# Reading a nanobody interface with BamE, swap by swap

The target is the bacterial outer membrane protein assembly factor BamE: MRFTTLCLALSAFVLLACGPPSKHDILSKAETITTKSELEAELGSPSERSKLGPIETWTYQAKDGEVTFLITGDVVRLQATD

The starting nanobody is: EVQLVESGGGVVQPGGSLRLSCAASGFTGSIYEMYWYRQAAGIERELIASIYSDGSTDYVDSVKGRFTISRDNSENTMYLQMNSLRAEDTGLYYCAATITWPYPGGYGMRIYWGQGTLVTVSS

A model of the two together, with the target as the first chain:
Amino acid sequence: MRFTTLCLALSAFVLLACGPPSKHDILSKAETITTKSELEAELGSPSERSKLGPIETWTYQAKDGEVTFLITGDVVRLQATD
Amino acid sequence: EVQLVESGGGVVQPGGSLRLSCAASGFTGSIYEMYWYRQAAGIERELIASIYSDGSTDYVDSVKGRFTISRDNSENTMYLQMNSLRAEDTGLYYCAATITWPYPGGYGMRIYWGQGTLVTVSS
Repeated sequence: MRFTTLCLALSAFVLLACGPPSKHDILSKAETITTKSELEAELGSPSERSKLGPIETWTYQAKDGEVTFLITGDVVRLQATD
Repeated sequence: EVQLVESGGGVVQPGGSLRLSCAASGFTGSIYEMYWYRQAAGIERELIASIYSDGSTDYVDSVKGRFTISRDNSENTMYLQMNSLRAEDTGLYYCAATITWPYPGGYGMRIYWGQGTLVTVSS
């Protein structure tokens, strides 16, 4: 695949240079992630967060919708899309 | 629309018992997890009990051994059995649920809240 083209050389800026990611791109990056710190390190800050006690949702905007992660404590428990 | 309705709150003496119910309706899909929170006056809501999709449960230390969470999936209803009640258990009790529904290639989810049911423990 050649989409590594413009963005790969500036991997720290991939999201800025290529526009917002797709839902598929977000889910693929998150496939092996199990903790809140890993999620933020890989995907950056979410567009929205909500938290009540240990239960959080983190919502990331994608070009074709949203991806939401259910987090309990530090553990990512569920990934969902609209 | 999705509704969670709590019931069973009331006034009870210390050492008494109450059973709270939370009935969920108005959704497609499945209830993934359910929770009880409580809120005393002037304090943030506190998660006190959870029941997970595999049927396992968690409790905060202050209610362990006195409170029991359970659910009836055939009626989409969750319960909180509260025994050995104390004055410090007084508060507004909320149920909450994570509800999921299928999409092609995945599923959606959302957390919903009830309106609360008041429990007063006083002599």

The site lies mostly on BamE's strands, which supply L52, I55, T57, T68, L70 and the stretch from R77 to T81, with P54 and D82 in loops. It mixes hydrophobic and polar side chains, and carries a positive charge at R77 and a negative one at D82.

All structures and binding outcomes here are computational estimates, and none has been measured. Residues are numbered sequentially along each chain, without an antibody numbering scheme. Each variant is made from the best design so far, called the reference, and compared with it. The first reference is the starting nanobody, which cannot be placed reliably on BamE, so its contacts are unknown.

## 1. M109Q

The binder's M109 sits in CDR3, the third of its binding loops. What happens when this methionine becomes a glutamine, similar in length but polar?

Predicted binding is weaker, and the reference keeps M109. Losing a hydrophobic side chain may be the cost, but neither design has a pose reliable enough to show it.

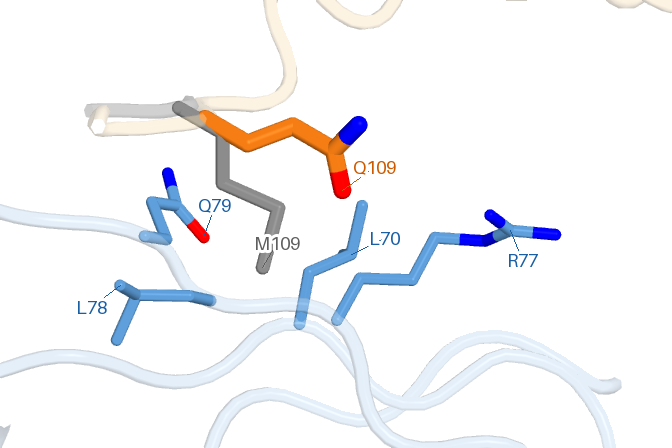
M109Q near BamE's L70, R77, L78 and Q79, with the old binder laid onto the new pose, the old side chain gray, the new one orange and target residues blue. In every panel, a dashed line is a polar contact in that particular model; some don't hold up in repeat predictions, and the text doesn't count them.

## 2. Y107F+G108I

These swaps remove a hydroxyl from the binder's Y107 and put a branched side chain on its CDR3 neighbor, G108. How does the pair fare?

It is expected to hurt and is set aside. Isoleucine could restrict a backbone shape that glycine allows, though there are no dependable contacts to support that idea.

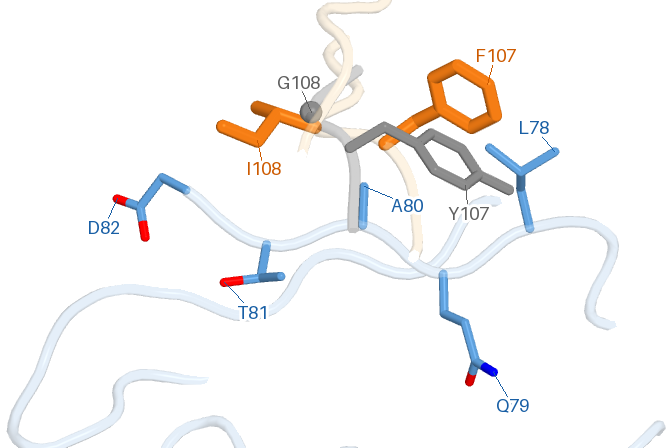
Y107F+G108I beside the target stretch from L78 to D82.

## 3. T98D+Y107L

What if the binder's CDR3 takes on a negative charge at T98 and trades the ring of Y107 for leucine?

The variant has weaker predicted binding, so the reference stands. Its placement on BamE is uncertain, and either swap could be responsible.

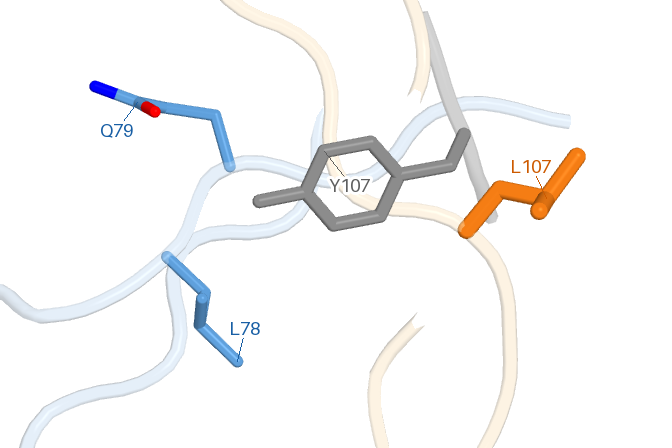
Y107L with the target's L78 and Q79.

## 4. Y32I+Y103L

Two binder tyrosines, Y32 in CDR1 and Y103 in CDR3, give way to smaller aliphatic residues. Which way does the prediction move?

It moves toward weaker binding, and both tyrosines stay. No trustworthy pose is available to explain the loss.

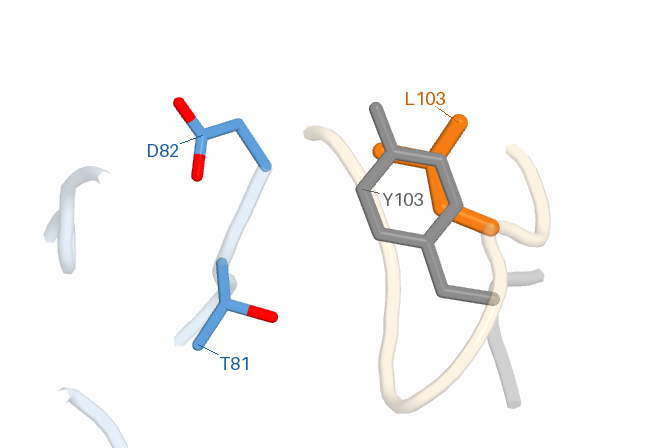
Y103L alongside BamE's T81 and D82.

## 5. E33R+Y107R

Arginine reverses the charge of the binder's E33 in CDR1 and also replaces Y107 in CDR3. What does a more positive surface do?

Predicted binding is about the same, and the swaps are not adopted. With both designs lacking a settled pose, the tie says little about which charge the site prefers.

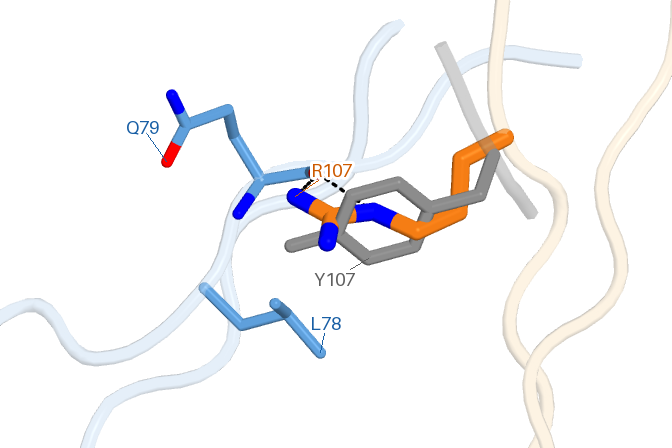
Y107R shown with L78 and Q79 of the target.

## 6. Y32R+Y35T

In the binder's CDR1, Y32 becomes a long, charged arginine and Y35 a short threonine. What is the effect?

Together the swaps are expected to hurt, leaving the reference unchanged. The loss of two aromatic surfaces might matter, but the model is too uncertain to say where.

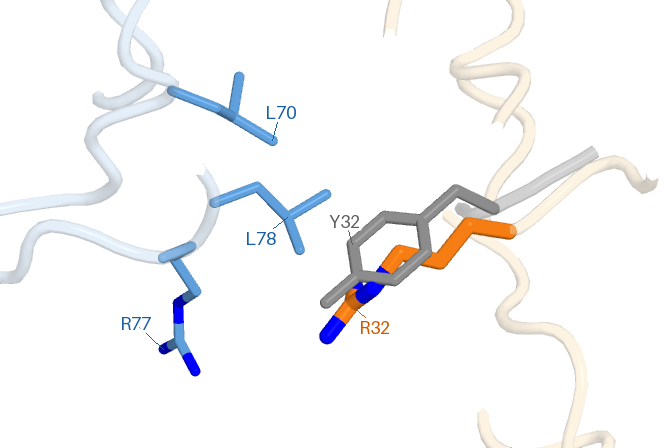
Y32R near target residues L70, R77 and L78.

## 7. Y103Q+M109T

How does the binder respond when Y103 and M109, both in CDR3, are exchanged for smaller polar residues?

Its predicted binding is weaker, and neither swap is kept. The result echoes M109Q and may reflect a need for hydrophobicity at 109, although the second swap and an unresolved pose leave that open.

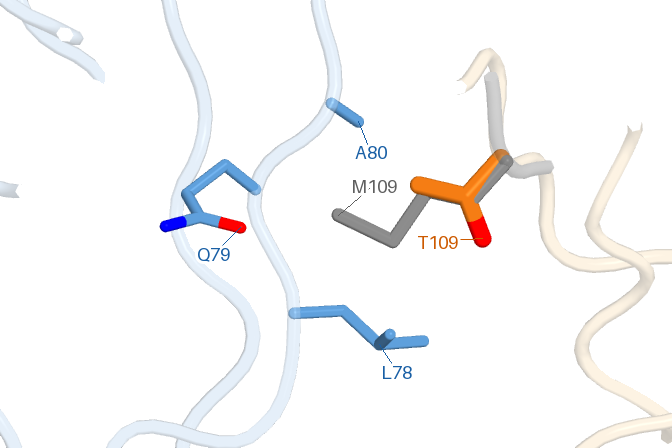
M109T by BamE's L78, Q79 and A80, with the old binder superimposed on the new pose.

## 8. T98G+Y103F

This variant strips the side chain from the binder's T98 and the hydroxyl from Y103. Does trimming CDR3 this way help or hurt?

It is expected to hurt, so the starting nanobody remains the reference. Glycine may loosen the loop, but without a credible pose this is conjecture.

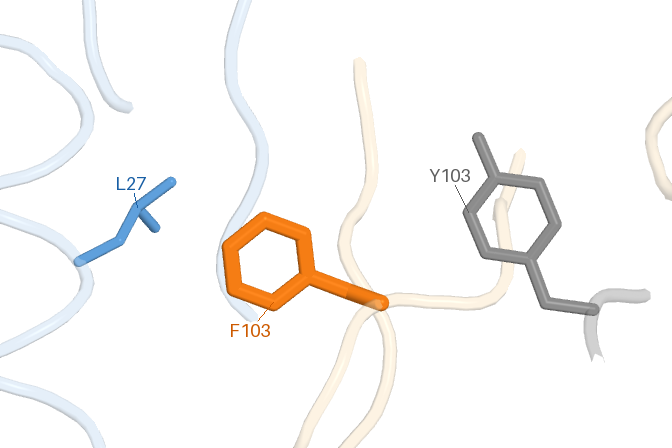
Y103F with the target's L27, the old binder overlaid on the new pose.

## 9. Y32F+Y52T

The binder's Y32 in CDR1 loses its hydroxyl, while Y52 in CDR2 shrinks to threonine. What follows?

Predicted binding is stronger, and this variant becomes the reference. The nanobody can now be placed with some confidence: F32 rests against BamE's L70 and L78, and T52 just grazes the target's R77. A nonpolar ring plausibly suits the two leucines, and threonine may relieve crowding, but this comparison cannot divide the credit.

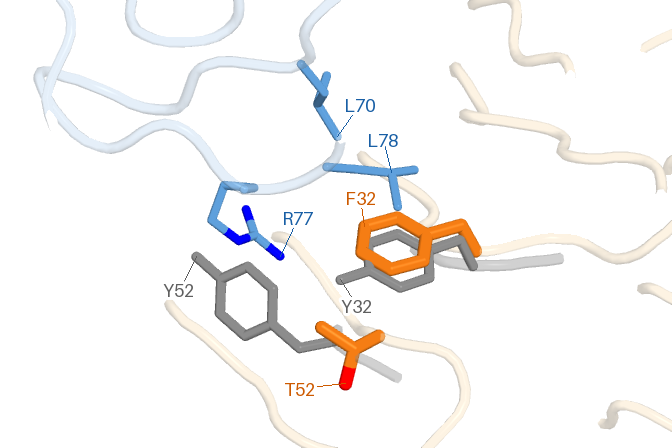
Y32F+Y52T with BamE's L70, R77 and L78.

## 10. Y107F

The binder's Y107 in CDR3 forms a backbone-to-backbone hydrogen bond with the target's T81. Does removing its hydroxyl matter?

Predicted binding is essentially unchanged, and the reference retains Y107. F107 keeps the hydrogen bond and also lies against BamE's L78, Q79 and A80. The hydroxyl seems dispensable, as suits a bond made by the main chain, and the added packing brings no evident gain.

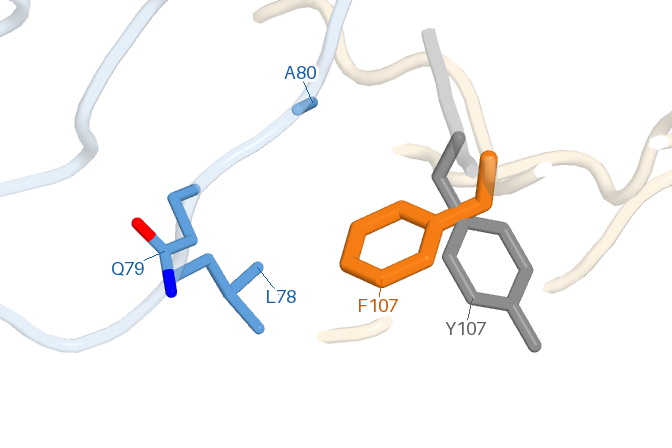
Y107F next to the target's L78, Q79 and A80.

## 11. T98F+M109I

In CDR3, the binder's T98 lightly brushes BamE's L70, while M109 spreads over the target's T68, F69, L70, L78 and A80. What comes of a ring at 98 and a branched chain at 109?

Predicted binding is far weaker, and the pair is dropped. The variant no longer has a reliable pose. Phenylalanine may crowd the space near L70, or isoleucine may fail to follow a surface that flexible methionine fits.

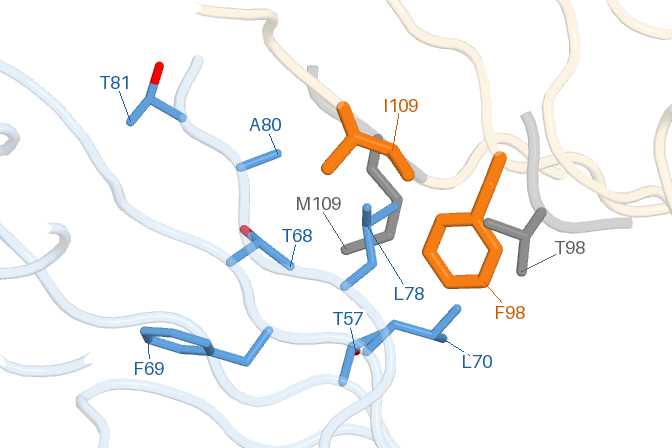
T98F+M109I among target residues including T68, F69, L70, L78 and A80.

## 12. Y35M+M109W

The binder's Y35 in CDR1 leans on BamE's I55, and M109 covers the patch around the target's L70 and L78. How do methionine and tryptophan serve in their places?

They are expected to hurt greatly, so the reference holds. The binder's position becomes uncertain even though both new residues are hydrophobic. Shape is a likely cause: tryptophan may be too bulky for the patch, and methionine lacks tyrosine's flat face.

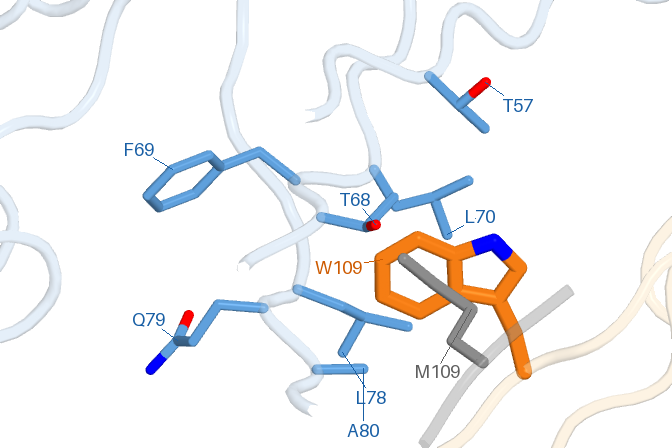
M109W amid BamE residues including T57, T68, L70, L78 and A80.

## 13. E33D+G105N

The binder's E33 in CDR1 makes a salt bridge with BamE's R77, and G105 in CDR3 only skims the target's T81. What happens when the acid is shortened and the glycine becomes asparagine?

The pair is expected to help, and both swaps enter the reference. D33 preserves the salt bridge, while N105 has no consistent contact with BamE. Elsewhere, the binder's T52, T98 and M109 gain packing against the target's R77, L70 and T57, respectively. The shorter acid may draw the surfaces closer, though N105 could also contribute by shaping CDR3.

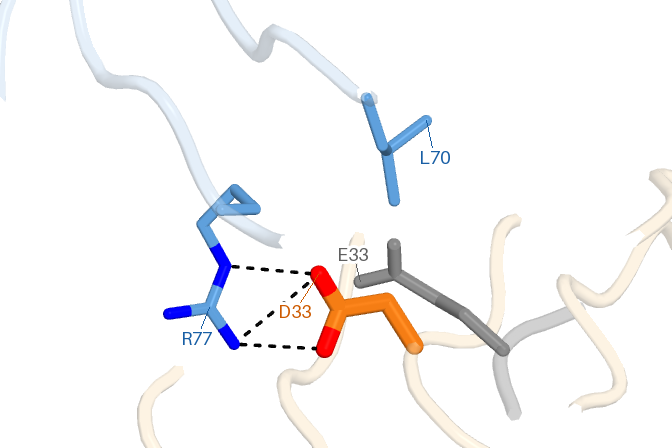
E33D with L70 and R77 of BamE.

## 14. F32V+Y35H

In CDR1, the binder's F32 contacts the target's L70, R77 and L78, and Y35 contacts I55. What is the result of a small valine at 32 and a more polar ring at 35?

The result is much weaker predicted binding, and the reference keeps F32 and Y35. No dependable pose remains. Valine probably cannot span the surface that phenylalanine covers, and histidine may suit I55 poorly, but their effects are not separated.

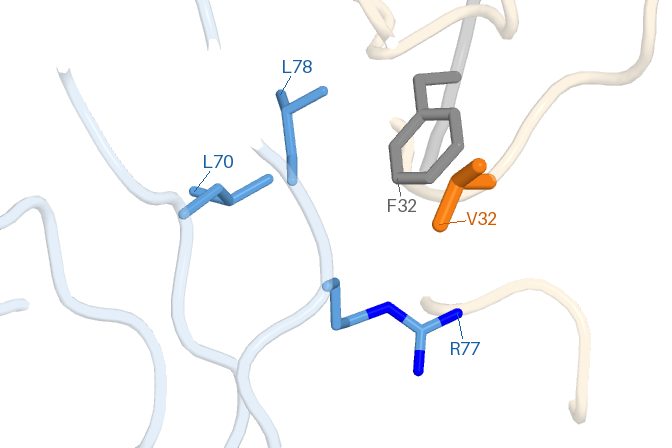
F32V beside the target's L70, R77 and L78.

## 15. T98L+M109L

The binder's T98 sits against BamE's L70, and M109 reaches the target's T57, T68, L70, L78 and A80. How does leucine do at both CDR3 positions?

Predicted binding weakens sharply, and the variant is discarded. Its placement is unreliable, as with T98F+M109I. Both variants enlarge residue 98 and branch residue 109, which suggests that hydrophobicity alone is not enough here, without showing which change costs more.

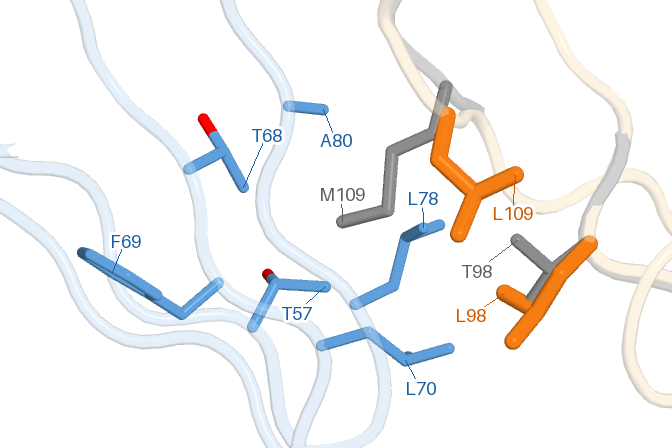
T98L+M109L laid onto the earlier design's pose, near BamE's T57, T68, L70, L78 and A80.

## 16. F32Y

The ring of the binder's F32 lies against the target's L70, R77 and L78. What does restoring its hydroxyl do, with nothing else changed?

This swap is expected to hurt a great deal, so F32 stays. Y32 touches the same residues and even adds a hydrogen bond to the backbone of R77, while the binder's M109 loses contact with BamE's T57. Accommodating the hydroxyl may shift the binder, or taking it out of water may cost more than the bond repays. The result suggests that Y32F contributes to the gain in variant 9.

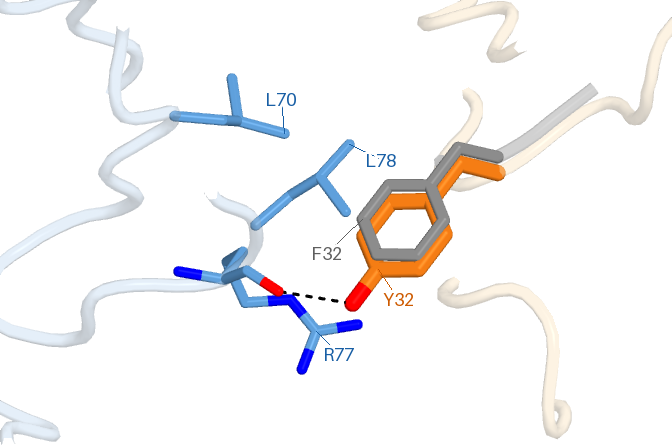
F32Y with target residues L70, R77 and L78.

## 17. Y103V

The binder's Y103 in CDR3 rests on BamE's T81 and D82. How does a much smaller valine compare?

Predicted binding is stronger, and V103 joins the reference. Valine makes only glancing contact with T81 and D82, and the binder's M109 no longer reaches the target's T57, so the contacts do not explain the gain. Perhaps valine lets the loop settle more comfortably. Since F32Y also loses the T57 contact, that contact alone is a poor guide to the outcome.

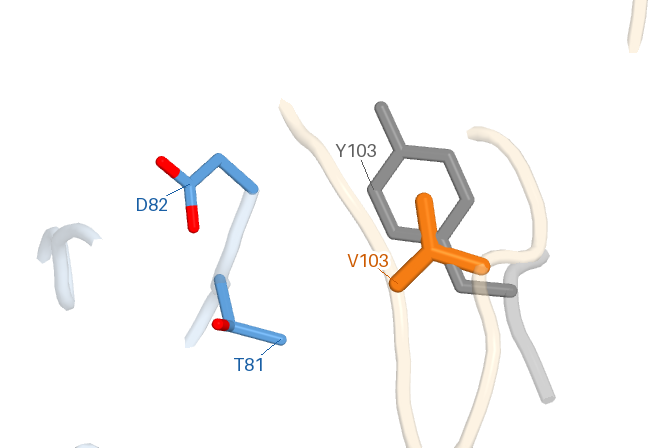
Y103V near the target's T81 and D82.

## 18. D33N

The binder's D33 in CDR1 forms a salt bridge with BamE's R77. What if it becomes asparagine, nearly identical in shape but neutral?

Predicted binding is far weaker, and D33 is retained. The nanobody can no longer be placed with confidence. Because size hardly changes, the likeliest cause is the lost attraction to R77. The tie in variant 5 is compatible with this, since the reference there has no settled pose to lose.

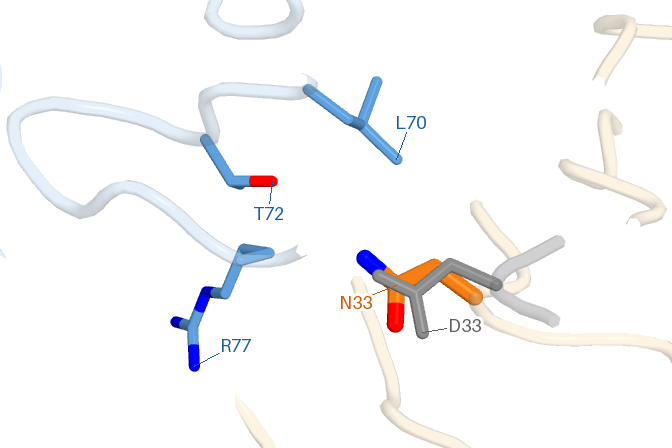
D33N alongside BamE's L70, T72 and R77.

## 19. Y107S+I111E

In CDR3, the binder's Y107 bonds through its backbone to the target's T81, and I111 presses against the target's T57. What do serine and glutamate bring?

They are expected to hurt severely, and neither is carried forward. S107 maintains the backbone bond, whereas E111 loses the packing on T57 and only brushes BamE's L70. Putting a charge in place of a hydrophobic contact is a plausible cause, though losing the ring at 107 may matter too.

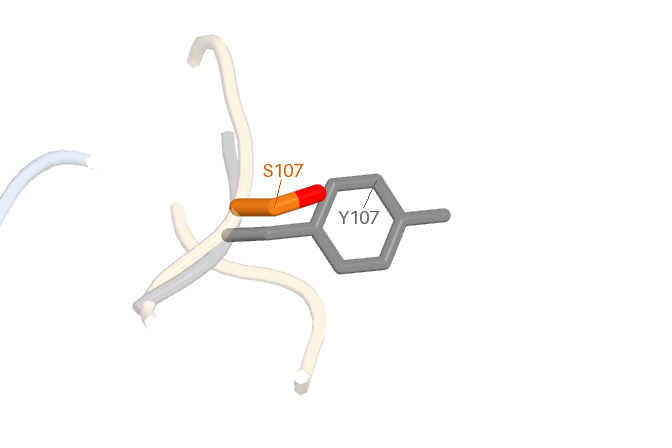
Y107S, with no target residue near enough to be drawn.

## The best design and what the site favors

The best design is variant 17, which carries Y32F+E33D+Y52T+Y103V+G105N. Its predicted binding is far stronger than that of the starting nanobody, and its interface is modelled with moderate confidence.

Its sequence is: EVQLVESGGGVVQPGGSLRLSCAASGFTGSIFDMYWYRQAAGIERELIASITSDGSTDYVDSVKGRFTISRDNSENTMYLQMNSLRAEDTGLYYCAATITWPVPNGYGMRIYWGQGTLVTVSS

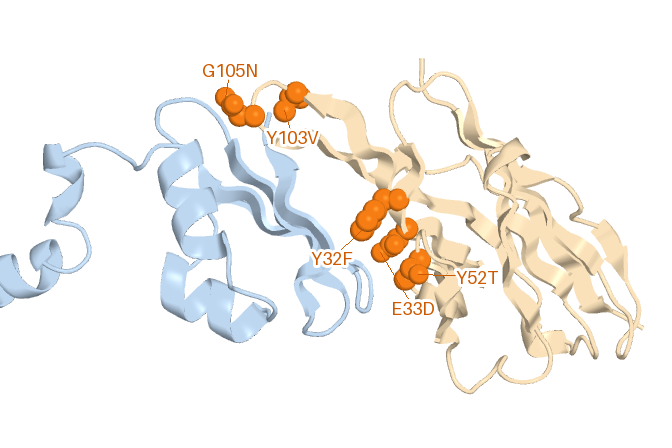
The whole final complex, with BamE pale blue, the binder pale orange and the side chains that differ from the start as orange spheres.

The predictions favor a binder that covers BamE's L70 and L78 with closely fitting nonpolar side chains and offers a negative charge to its R77. Single swaps give the clearest support to phenylalanine over tyrosine at binder position 32 and aspartate over asparagine at 33. Flexible methionine at 109, spanning the target's T68, L70, L78 and A80, goes with a small threonine at 98, although most of that evidence comes from paired swaps.

Around this center, the binder's aromatic Y35 meets BamE's I55, its compact T52 meets R77, and its hydrophobic I111 meets T57. Position 107 bonds to the target's T81 through the backbone and accepts tyrosine or phenylalanine, while 103 does better with valine than tyrosine. The binder's framework adds contacts that no variant tests: Y37 and W113 lie against BamE's L52, Y37 also hydrogen-bonds to that residue's backbone, and L47 covers the target's P54 and I55.

The predictions argue against adding a hydroxyl at 32, neutralizing 33, or combining a bulkier 98 with a branched 109. They also disfavor the tested pairs that replace Y35 or put a charge at 111. At this site they favor matching shape and charge over simply adding contacts.